# Reading a minibinder interface on uridylate kinase

How does a helical binder grip a surface made largely of charged side chains and loops? This site on bacterial uridylate kinase mixes lysines and glutamates with a few hydrophobic residues and exposed backbone groups. A partner must cover the nonpolar patches while compensating any polar group it takes away from water.

The target sequence is: MSKSSLYKRVLLKLTGEIWENEQILKAISEEIIEVVEKLLINIAIVTGGGNFVRGAINDMGNRLLADRIGMLGTIINALIIENYLKEKWPCVIFSSFPCMPIVDYYSVEKANEAMEKGRIVILAGGTGNPYFSTDTACVLRGRELKVDVILKGTKVEGVYSEDPLKNKNAKFYKKLTYEEAIKKELKIMDKTAFFLLREAKIPLVVYNGMKKGNLKKILLGEKIGSIIC

The starting 80-residue minibinder is: MTEDEFIKEMAAFKRNVTEAMVKVKDPKLDKFLYELLKNFFKFADLFFELQDKGQITPEVLEEFVKQLEEFEEVLAKALQ

Computed backbone of the complex, before any changes:
């Protein structure tokens, strides 16, 4: 088993569900610190915000409001996880829309500088625009920050032929090319995000981000989740 | 010192340089610290490469420890 990371510059997308359970959030935060310390990688974290939209807003056609609440939710989630991380390692939060002085405004130059100087970079606010997903933001930020890999933490074990929570016969895929995923019409990300991912040629790993240990195993080269490259 | 303890010391150095660059306002000192950190990454990469190959003997580890101490001394002198 390798003792070093396969990847040096990592973008980690955290689903908003992590913030719904403090024990899970704490465990995942501890793992983030562990991999930064023991594997000496540079990491950027994209926070989700869906936990604030679910259960608080009726989805009946008010997409703009839901997206704006989710965007603000990503900043709240960023502040919360930073509190777990900053006592152990220098962090910085950048927002894709102005939210000063609470958090700094995102620029490619500032975020790259922070990441290269070893700070944990926490990216909030999605793309800064409603109607674009946080998956789209992950791809844009991953390209801008020149990451070696995007790790998308979800509630399921990886990429399936259909939603495994609704169909027990869903087929699991360990490895796919971008072209295979497109041909099979797999719902890995929204189509906009996935097209951008393919153009950027950044490997994507989709894995169960609710379980402590999975992040470390992926970085060490274990076959956890689904890889698209 | 064990390999795991050495990795912990490397993490401490990385953290210290990063914290220093957050606080430093002199652009020339900031640039110096950034170059020090880049050299440290090359040093750390070599350690992990040899570790993955099973080539970290006690004598090799001792040399890495001495080199890390030099990185630490350079940082301390730069910060006074």
């Amino acid at each position: 088993m390798s003792k070093s990371s396969l990847y040096k510059r990592v973008l980690l997308k955290l689903t908003g569900e992590i913030w719904e359970n403090e024990q899970i959030l704490k465990a995942i935060s501890e793992e983030i610190i562990e991999v930064v310390e023991k594997l000496l990688i540079n990491i950027a974290i994209v926070t989700g915000g869906g936990n604030f939209v679910r259960g608080a807003i009726n989805d009946m056609g008010n997409r703009l409001l839901a997206d704006r609440i989710g965007m603000l939710g990503t900043i709240i989630n960023a502040l919360i996880i930073e509190n777990y991380l900053k006592e152990k390692w220098p962090c910085v939060i950048f927002s894709s829309f102005p939210c000063m002085p609470i958090v700094d405004y995102y620029s490619v130059e500032k975020a790259n500088e922070a990441m290269e100087k070893g700070r944990i970079v926490i990216l909030a606010g999605g793309t800064g625009n409603p109607y674009f997903s946080t998956d789209t933001a992950c791809v844009l930020r991953g390209r801008e920050l020149k990451v070696d890999v995007i790790l998308k933490g979800t509630k399921v074990e990886g990429v399936y032929s259909e939603d495994p929570l609704k169909n027990k016969n869903a087929k699991f895929y360990k490895k796919l090319t971008y072209e295979e995923a497109i041909k099979k019409e797999l719902k890995i990300m929204d189509k906009t995000a996935f097209f951008l991912l393919r153009e950027a040629k950044i490997p994507l790993v989709v894995y169960n981000g609710m379980k402590k240990g999975n992040l470390k195993k992926i970085l060490l080269g274990e076959k956890i989740g689904s890889i698209i490259c | 010192m064990t390999e795991d303890e050495f990795i912990k010391e490397m993490a401490a150095f990385k953290r210290n340089v990063t914290e220093a660059m957050v606080k430093v306002k002199d652009p020339k000192l900031d640039k110096f610290l950034y170059e020090l950190l880049k050299n440290f990454f090359k040093f750390a990469d070599l350690f992990f490469e040899l570790q993955d190959k099973g080539q970290i003997t006690p004598e090799v580890l001792e040399e890495f420890v001495k080199q890390l101490e030099e990185f630490e001394e350079v940082l301390a002198k730069a910060l006074q």

All structures and binding effects here come from computation, and none has been measured. Mutations are always in the binder, and each variant is compared with its parent, the best design up to that point.

## 1. T18R

Would you expect T18R to loosen the binder's hold on the target? Yes, the predicted hold is far looser.

In the parent, T18 on helix 1 packs against target P90, G118 and R119 and hydrogen-bonds to the backbone of target K117. The arginine variant cannot be placed with confidence. A small polar residue probably suits this close approach, whereas arginine brings bulk and a positive charge near two basic target residues. T18 stays.

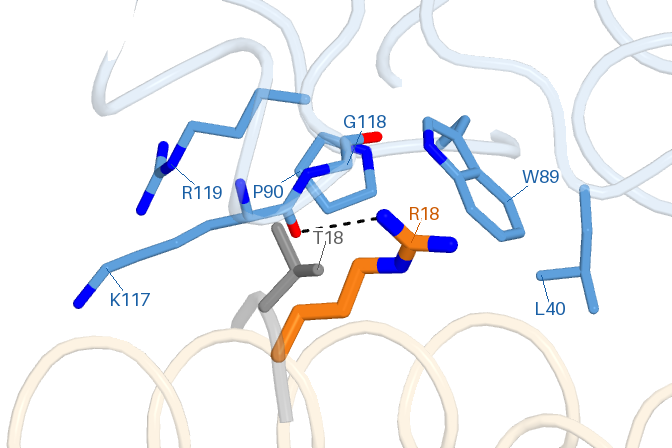
T18R beside target P90, K117, G118 and R119, with the old side chain in gray, the new one in orange and target residues in blue. Here and below, any dashes link polar atoms that lie close in one sampled model; the text goes by what most predictions agree on, which may be fewer bonds.

## 2. F48M

How would you characterise the effect of F48M on binding? It is unfavourable: predicted binding suffers.

F48 on helix 2 rests against target S4 and L40, and methionine touches the same residues, so the contacts alone do not explain the loss. A broad, rigid ring may cover the leucine better than a flexible chain does. The parent keeps F48.

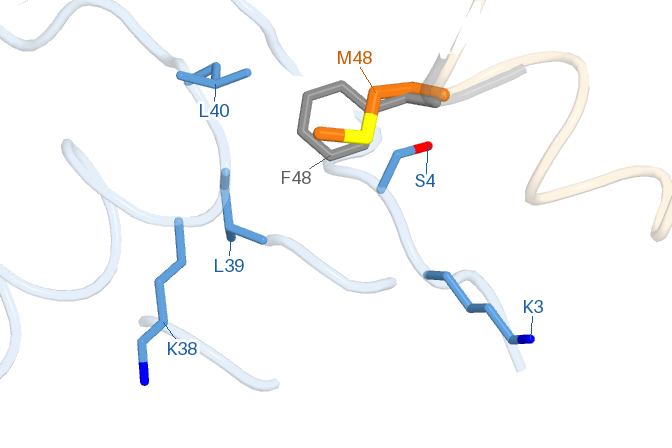
F48M with target S4, L39 and L40.

## 3. D45E

What's the likely effect of D45E? A loss in binding is predicted.

D45 on helix 2 forms a salt bridge with target K8. Glutamate keeps the charge but loses the bridge and only grazes target L40, suggesting that the extra methylene misplaces the carboxylate. Other contacts shift too: binder K14 trades its hydrogen bond to target N42 for one to the backbone of target V36, and target L40 gains binder A44 as a partner while losing M10. D45 is retained.

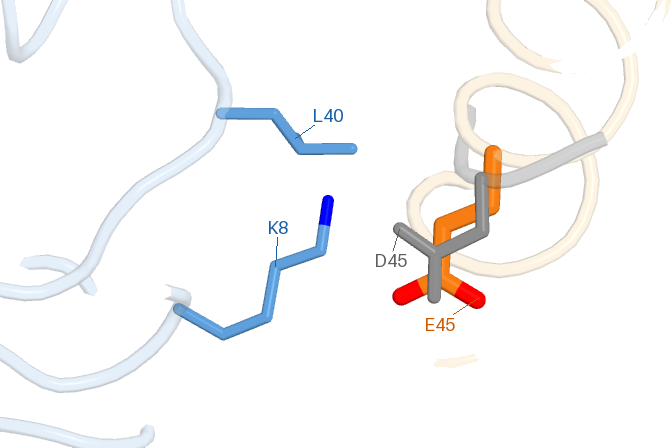
D45E with target K8 and L40.

## 4. A44K

Does A44K weaken or strengthen the association with the target? It strengthens the modelled association.

A44 on helix 2 hardly reaches target L40. Lysine packs against that residue and hydrogen-bonds to its backbone. The gain plausibly draws on both parts of the side chain, with the methylenes covering the leucine and the amine donating to a carbonyl. A44K enters the parent.

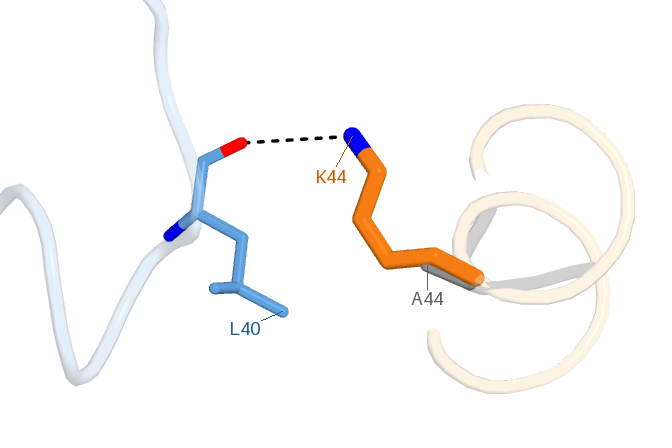
A44K next to target L40.

## 5. M21L/Q51M

Is binding increased, decreased or unchanged by M21L/Q51M? Predicted binding is increased.

Neither position changes partners: residue 21 on helix 1 still packs against target K117, and residue 51 on helix 2 against target K3. Lysine has a long hydrocarbon stem, which leucine and methionine may cover well. The contacts do not reveal which mutation helps, and both are carried forward.

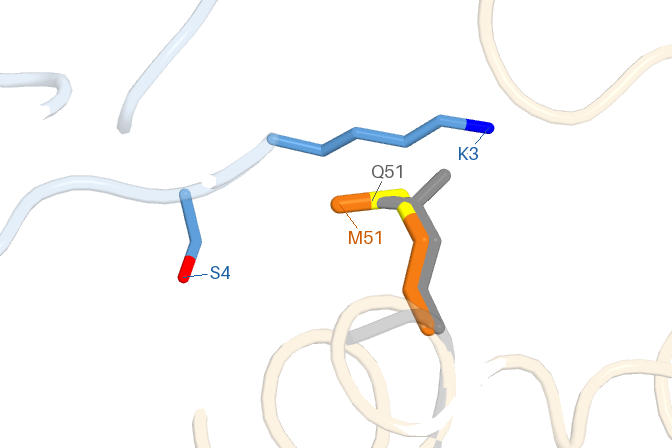
Q51M with target K3 and S4.

## 6. M10E/E19M

Would you expect M10E/E19M to alter the binder's hold? Yes, it is predicted to loosen greatly.

Both positions lie on helix 1, where the parent's M10 packs against target L40 and E19 against target P90. The variant has no reliable bound arrangement. Placing a carboxylate against leucine is a plausible cost, although E19M could also contribute. Neither mutation is kept.

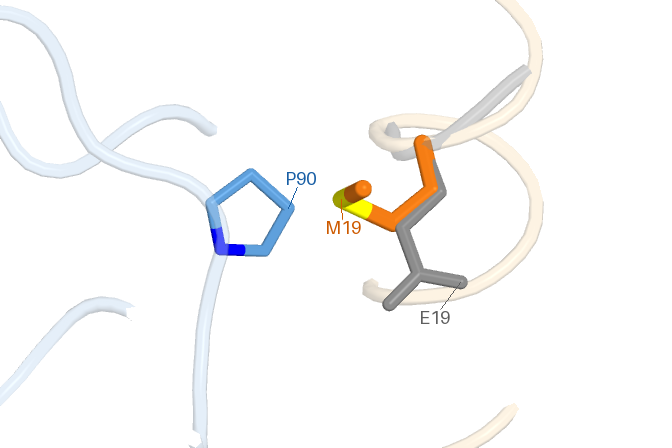
E19M near target P90, with the variant laid onto the parent's pose.

## 7. M10Y/L37F

How would you describe the effect of M10Y/L37F? It is strongly unfavourable for predicted binding.

Aromatic rings replace M10, which meets target L40, and helix 2's L37, which meets target K117. How this variant would dock is uncertain. Either ring might crowd a space fitted to an aliphatic chain. Both variants that replace M10 fare badly, but each carries a second mutation, so its role remains an inference. The parent stands.

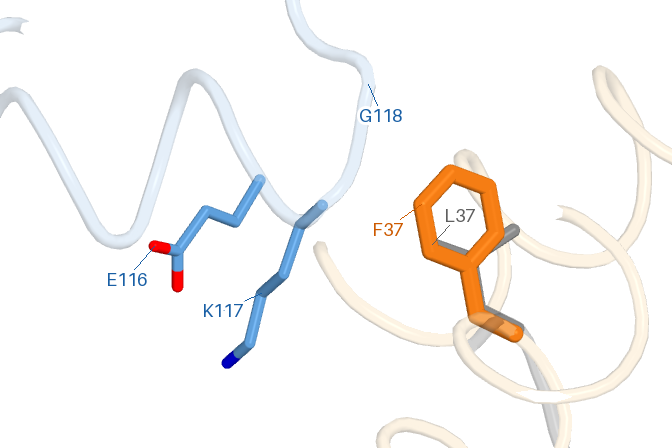
L37F beside target E116, K117 and G118.

## 8. D30Q

What is D30Q likely to do? The prediction is a loss in binding.

D30 on helix 2 forms a salt bridge with target K117 while lying close to the like charge of target E113. Glutamine removes that repulsion but offers K117 only a neutral hydrogen bond. The ion pair appears to be worth more than the repulsion costs, and D30 stays.

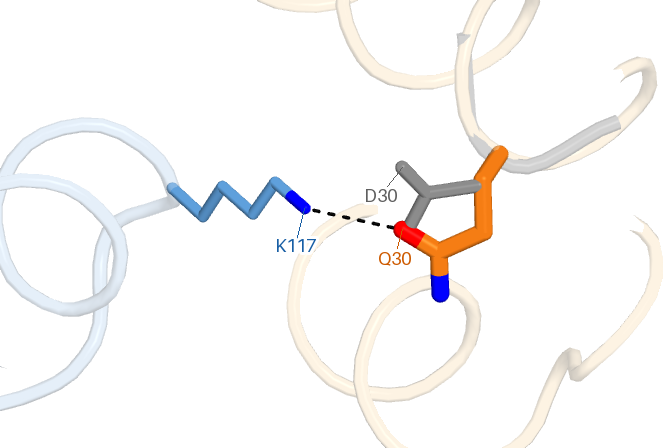
D30Q with target K117.

## 9. K14L/F41Q

Does K14L/F41Q weaken or strengthen the association? It does neither, as computed binding is about the same.

K14 on helix 1 hydrogen-bonds to target N42 and the backbone of target I41, and packs against target W89. Leucine gives up the hydrogen bonds but packs against both L40 and W89 of the target. On helix 2, F41 only brushes target N42 and E116, and glutamine makes no lasting contact. Binder M51 also picks up target S4. New nonpolar packing may offset the lost polar bonds, but the parent is not replaced.

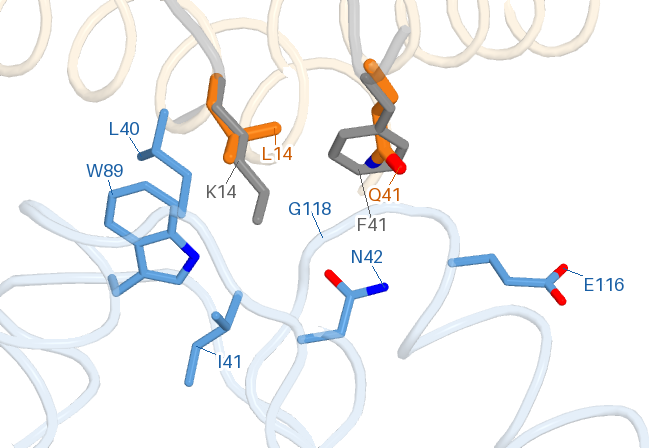
K14L/F41Q among target L40, I41, N42, W89 and E116.

## 10. F41Y

Would you classify binding with F41Y as increased, decreased or unchanged? It is increased in the prediction.

Where phenylalanine merely skims target N42 and E116, tyrosine hydrogen-bonds to the backbone of E116. The added hydroxyl is the likely source of the gain, with the ring holding it at a reach that the glutamine of the previous variant apparently lacks. F41Y joins the parent.

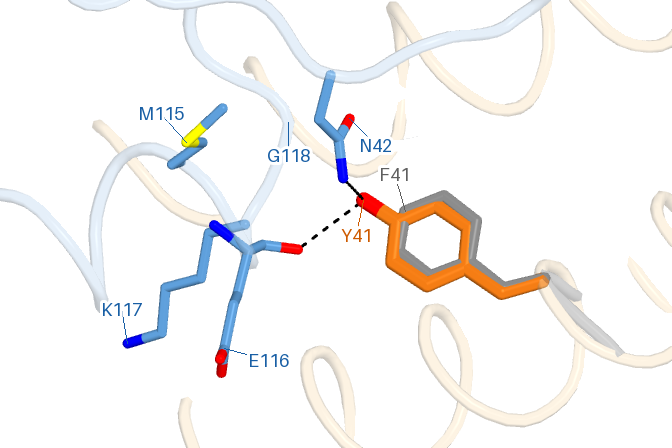
F41Y with target N42, M115, E116 and K117.

## 11. K14A/R15E

Would you expect K14A/R15E to tighten the binder's hold? No, the modelled hold is much looser.

Alanine is too short to reproduce K14's contacts with target I41, N42 and W89. Its helix 1 neighbour R15 packs against target K88 and W89 and hydrogen-bonds to the K88 backbone, a donor role glutamate cannot fill. No dependable complex emerges. Since leucine is tolerated at 14 alongside F41Q, lost packing or the charge reversal at 15 seems a likelier cause than the loss of K14's charge alone. Both mutations are dropped.

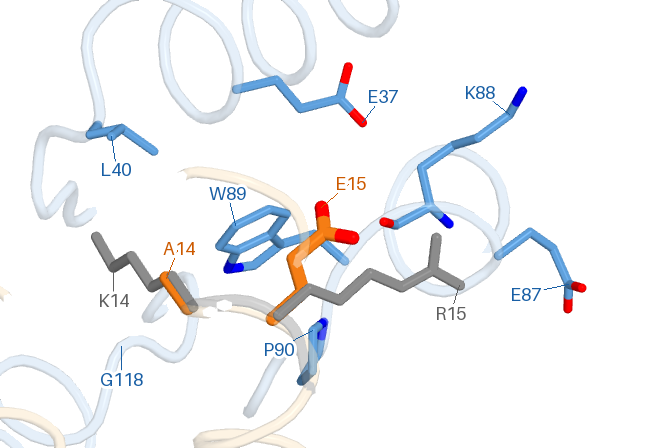
K14A/R15E near target E87, K88 and W89, with the variant laid onto the parent's pose.

## 12. L21E/V22Y

How would you characterise L21E/V22Y? It is highly unfavourable: predicted binding falls sharply.

On helix 1, L21 packs against target K117 and V22 against target R119. The variant's position on the target is unresolved. Glutamate might look like a partner for lysine, but methionine and leucine both serve here through packing. Tyrosine may also be too large for valine's place. The two effects cannot be separated, and the parent is kept.

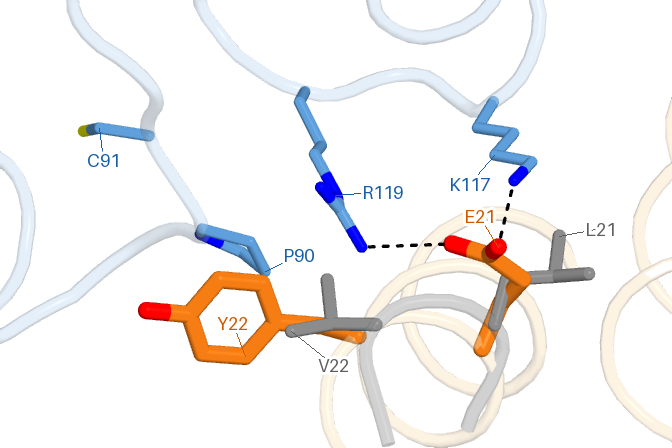
L21E/V22Y with target P90, K117 and R119.

## 13. Y34W

What's the likely effect of Y34W? Binding is expected to weaken.

Y34 on helix 2 packs against target E116 and K117. Tryptophan keeps these partners and adds target E113, so wider contact does not guarantee a gain. The contacts leave the loss unexplained, though the larger ring may sit awkwardly among charged groups. Y34 remains.

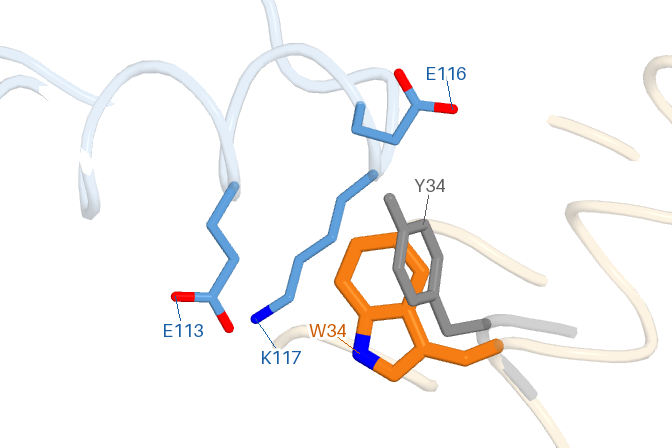
Y34W against target E113, E116 and K117.

## 14. D52H

Does D52H strengthen or weaken the association? Neither, as predicted binding is essentially unaltered.

D52 on helix 2 hydrogen-bonds to target S2 and S4 and to the backbone of target K3 and S4. Histidine keeps a hydrogen bond to S2 and packs against it, but loses the rest. This N-terminal loop may be mobile and well solvated, making individual bonds worth little. The parent keeps D52.

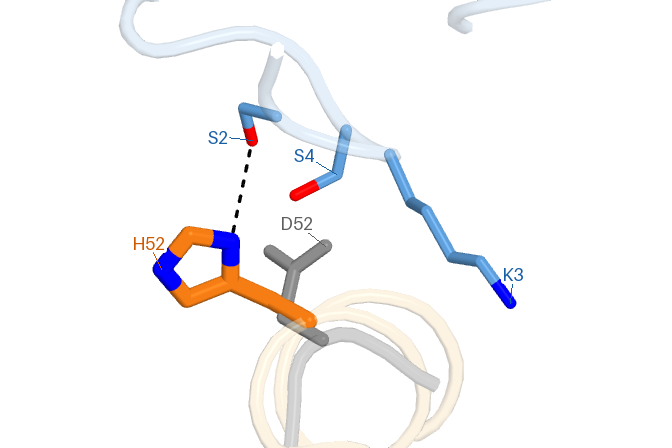
D52H beside target S2, K3 and S4.

## 15. E3R/Y34D

Does E3R/Y34D leave binding increased, decreased or unchanged? Computed binding is roughly unchanged.

Binder E3 on helix 1 scarcely touches target K3, whereas arginine hydrogen-bonds to the backbone of target M1. Aspartate at 34 loses tyrosine's packing and only grazes target K117. Elsewhere, binder M51 gains contact with target S2, while D52 loses its bonds to target S2 and the K3 backbone. Gains and losses may cancel, or position 34 may tolerate a small residue better than an oversized one. Neither mutation is adopted.

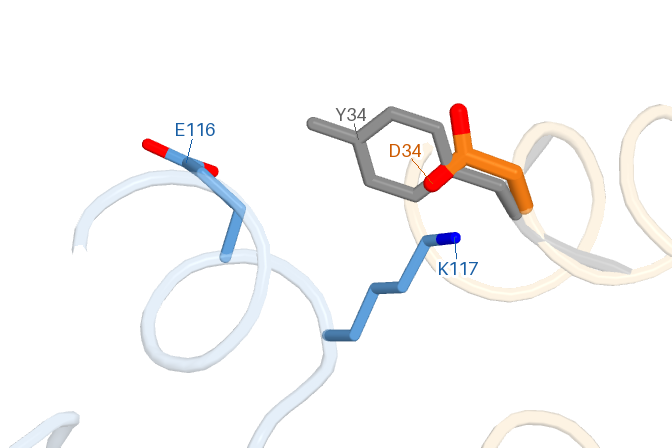
Y34D with target E116 and K117.

## 16. D30Q/K44H

Would you expect D30Q/K44H to loosen the binder's hold? Yes, a large loss is predicted.

Q30 again replaces the salt bridge to target K117 with a hydrogen bond. H44 still packs against target L40 but no longer bonds to its backbone. The loss exceeds that of D30Q alone, suggesting that K44H adds to the damage. Binder M51 and D52 shift their contacts as in the previous variant, where binding was predicted to hold steady, so that shift is a less likely cause. The parent is retained.

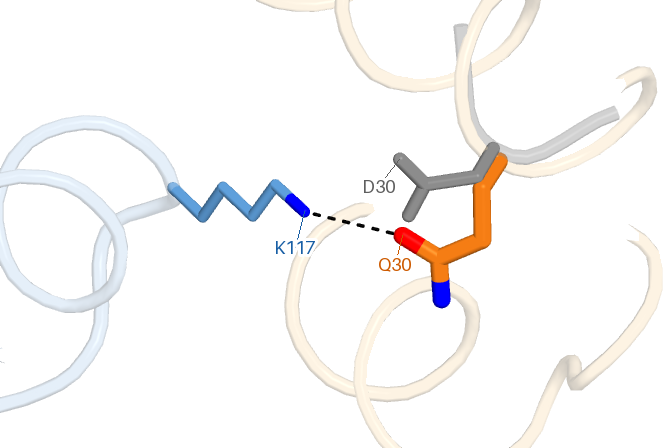
D30Q next to target K117.

## The resulting design

The best design is variant 10, which carries M21L/F41Y/A44K/Q51M. It is predicted to bind far better than the starting design, and its interface is modelled with confidence.

Its sequence is: MTEDEFIKEMAAFKRNVTEALVKVKDPKLDKFLYELLKNFYKFKDLFFELMDKGQITPEVLEEFVKQLEEFEEVLAKALQ

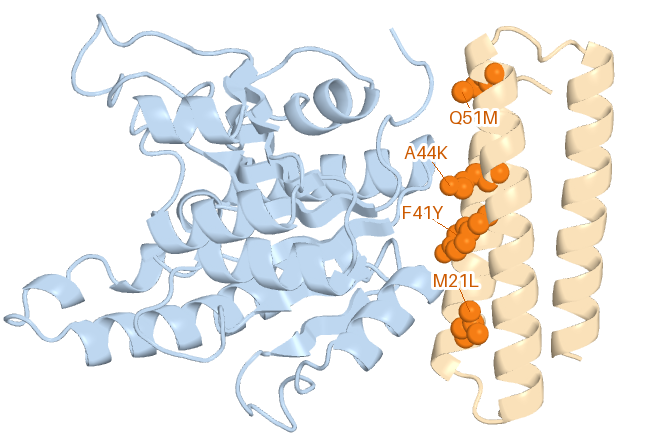
The whole final complex, with the target in pale blue, the binder in pale orange and side chains that differ from the start as orange spheres.

## What this target wants from a binder

The predictions favour an interface built around target L40 and K117. Near L40, they favour an aromatic ring at binder position 48 and a lysine at 44 that can both pack and reach the backbone, with M10 best left in place. Near K117, they favour aliphatic packing from binder L21 and L37, a salt bridge from D30, a small polar T18, and a tyrosine at 41 to bond with the target's E116 backbone. The short binder D45 suits target K8, and M51, introduced together with L21, covers target K3.

Against target W89, binder R15 and a sizeable side chain at 14 appear worth keeping. Position 52 is more forgiving, as are 3 and 34 when changed together. The predictions disfavour arginine at 18, methionine at 48, tryptophan at 34 and changes that break either salt bridge. With less certainty, because the mutations come in pairs, they also warn against acids at 10, 15 and 21 and aromatic rings at 10, 22 and 37.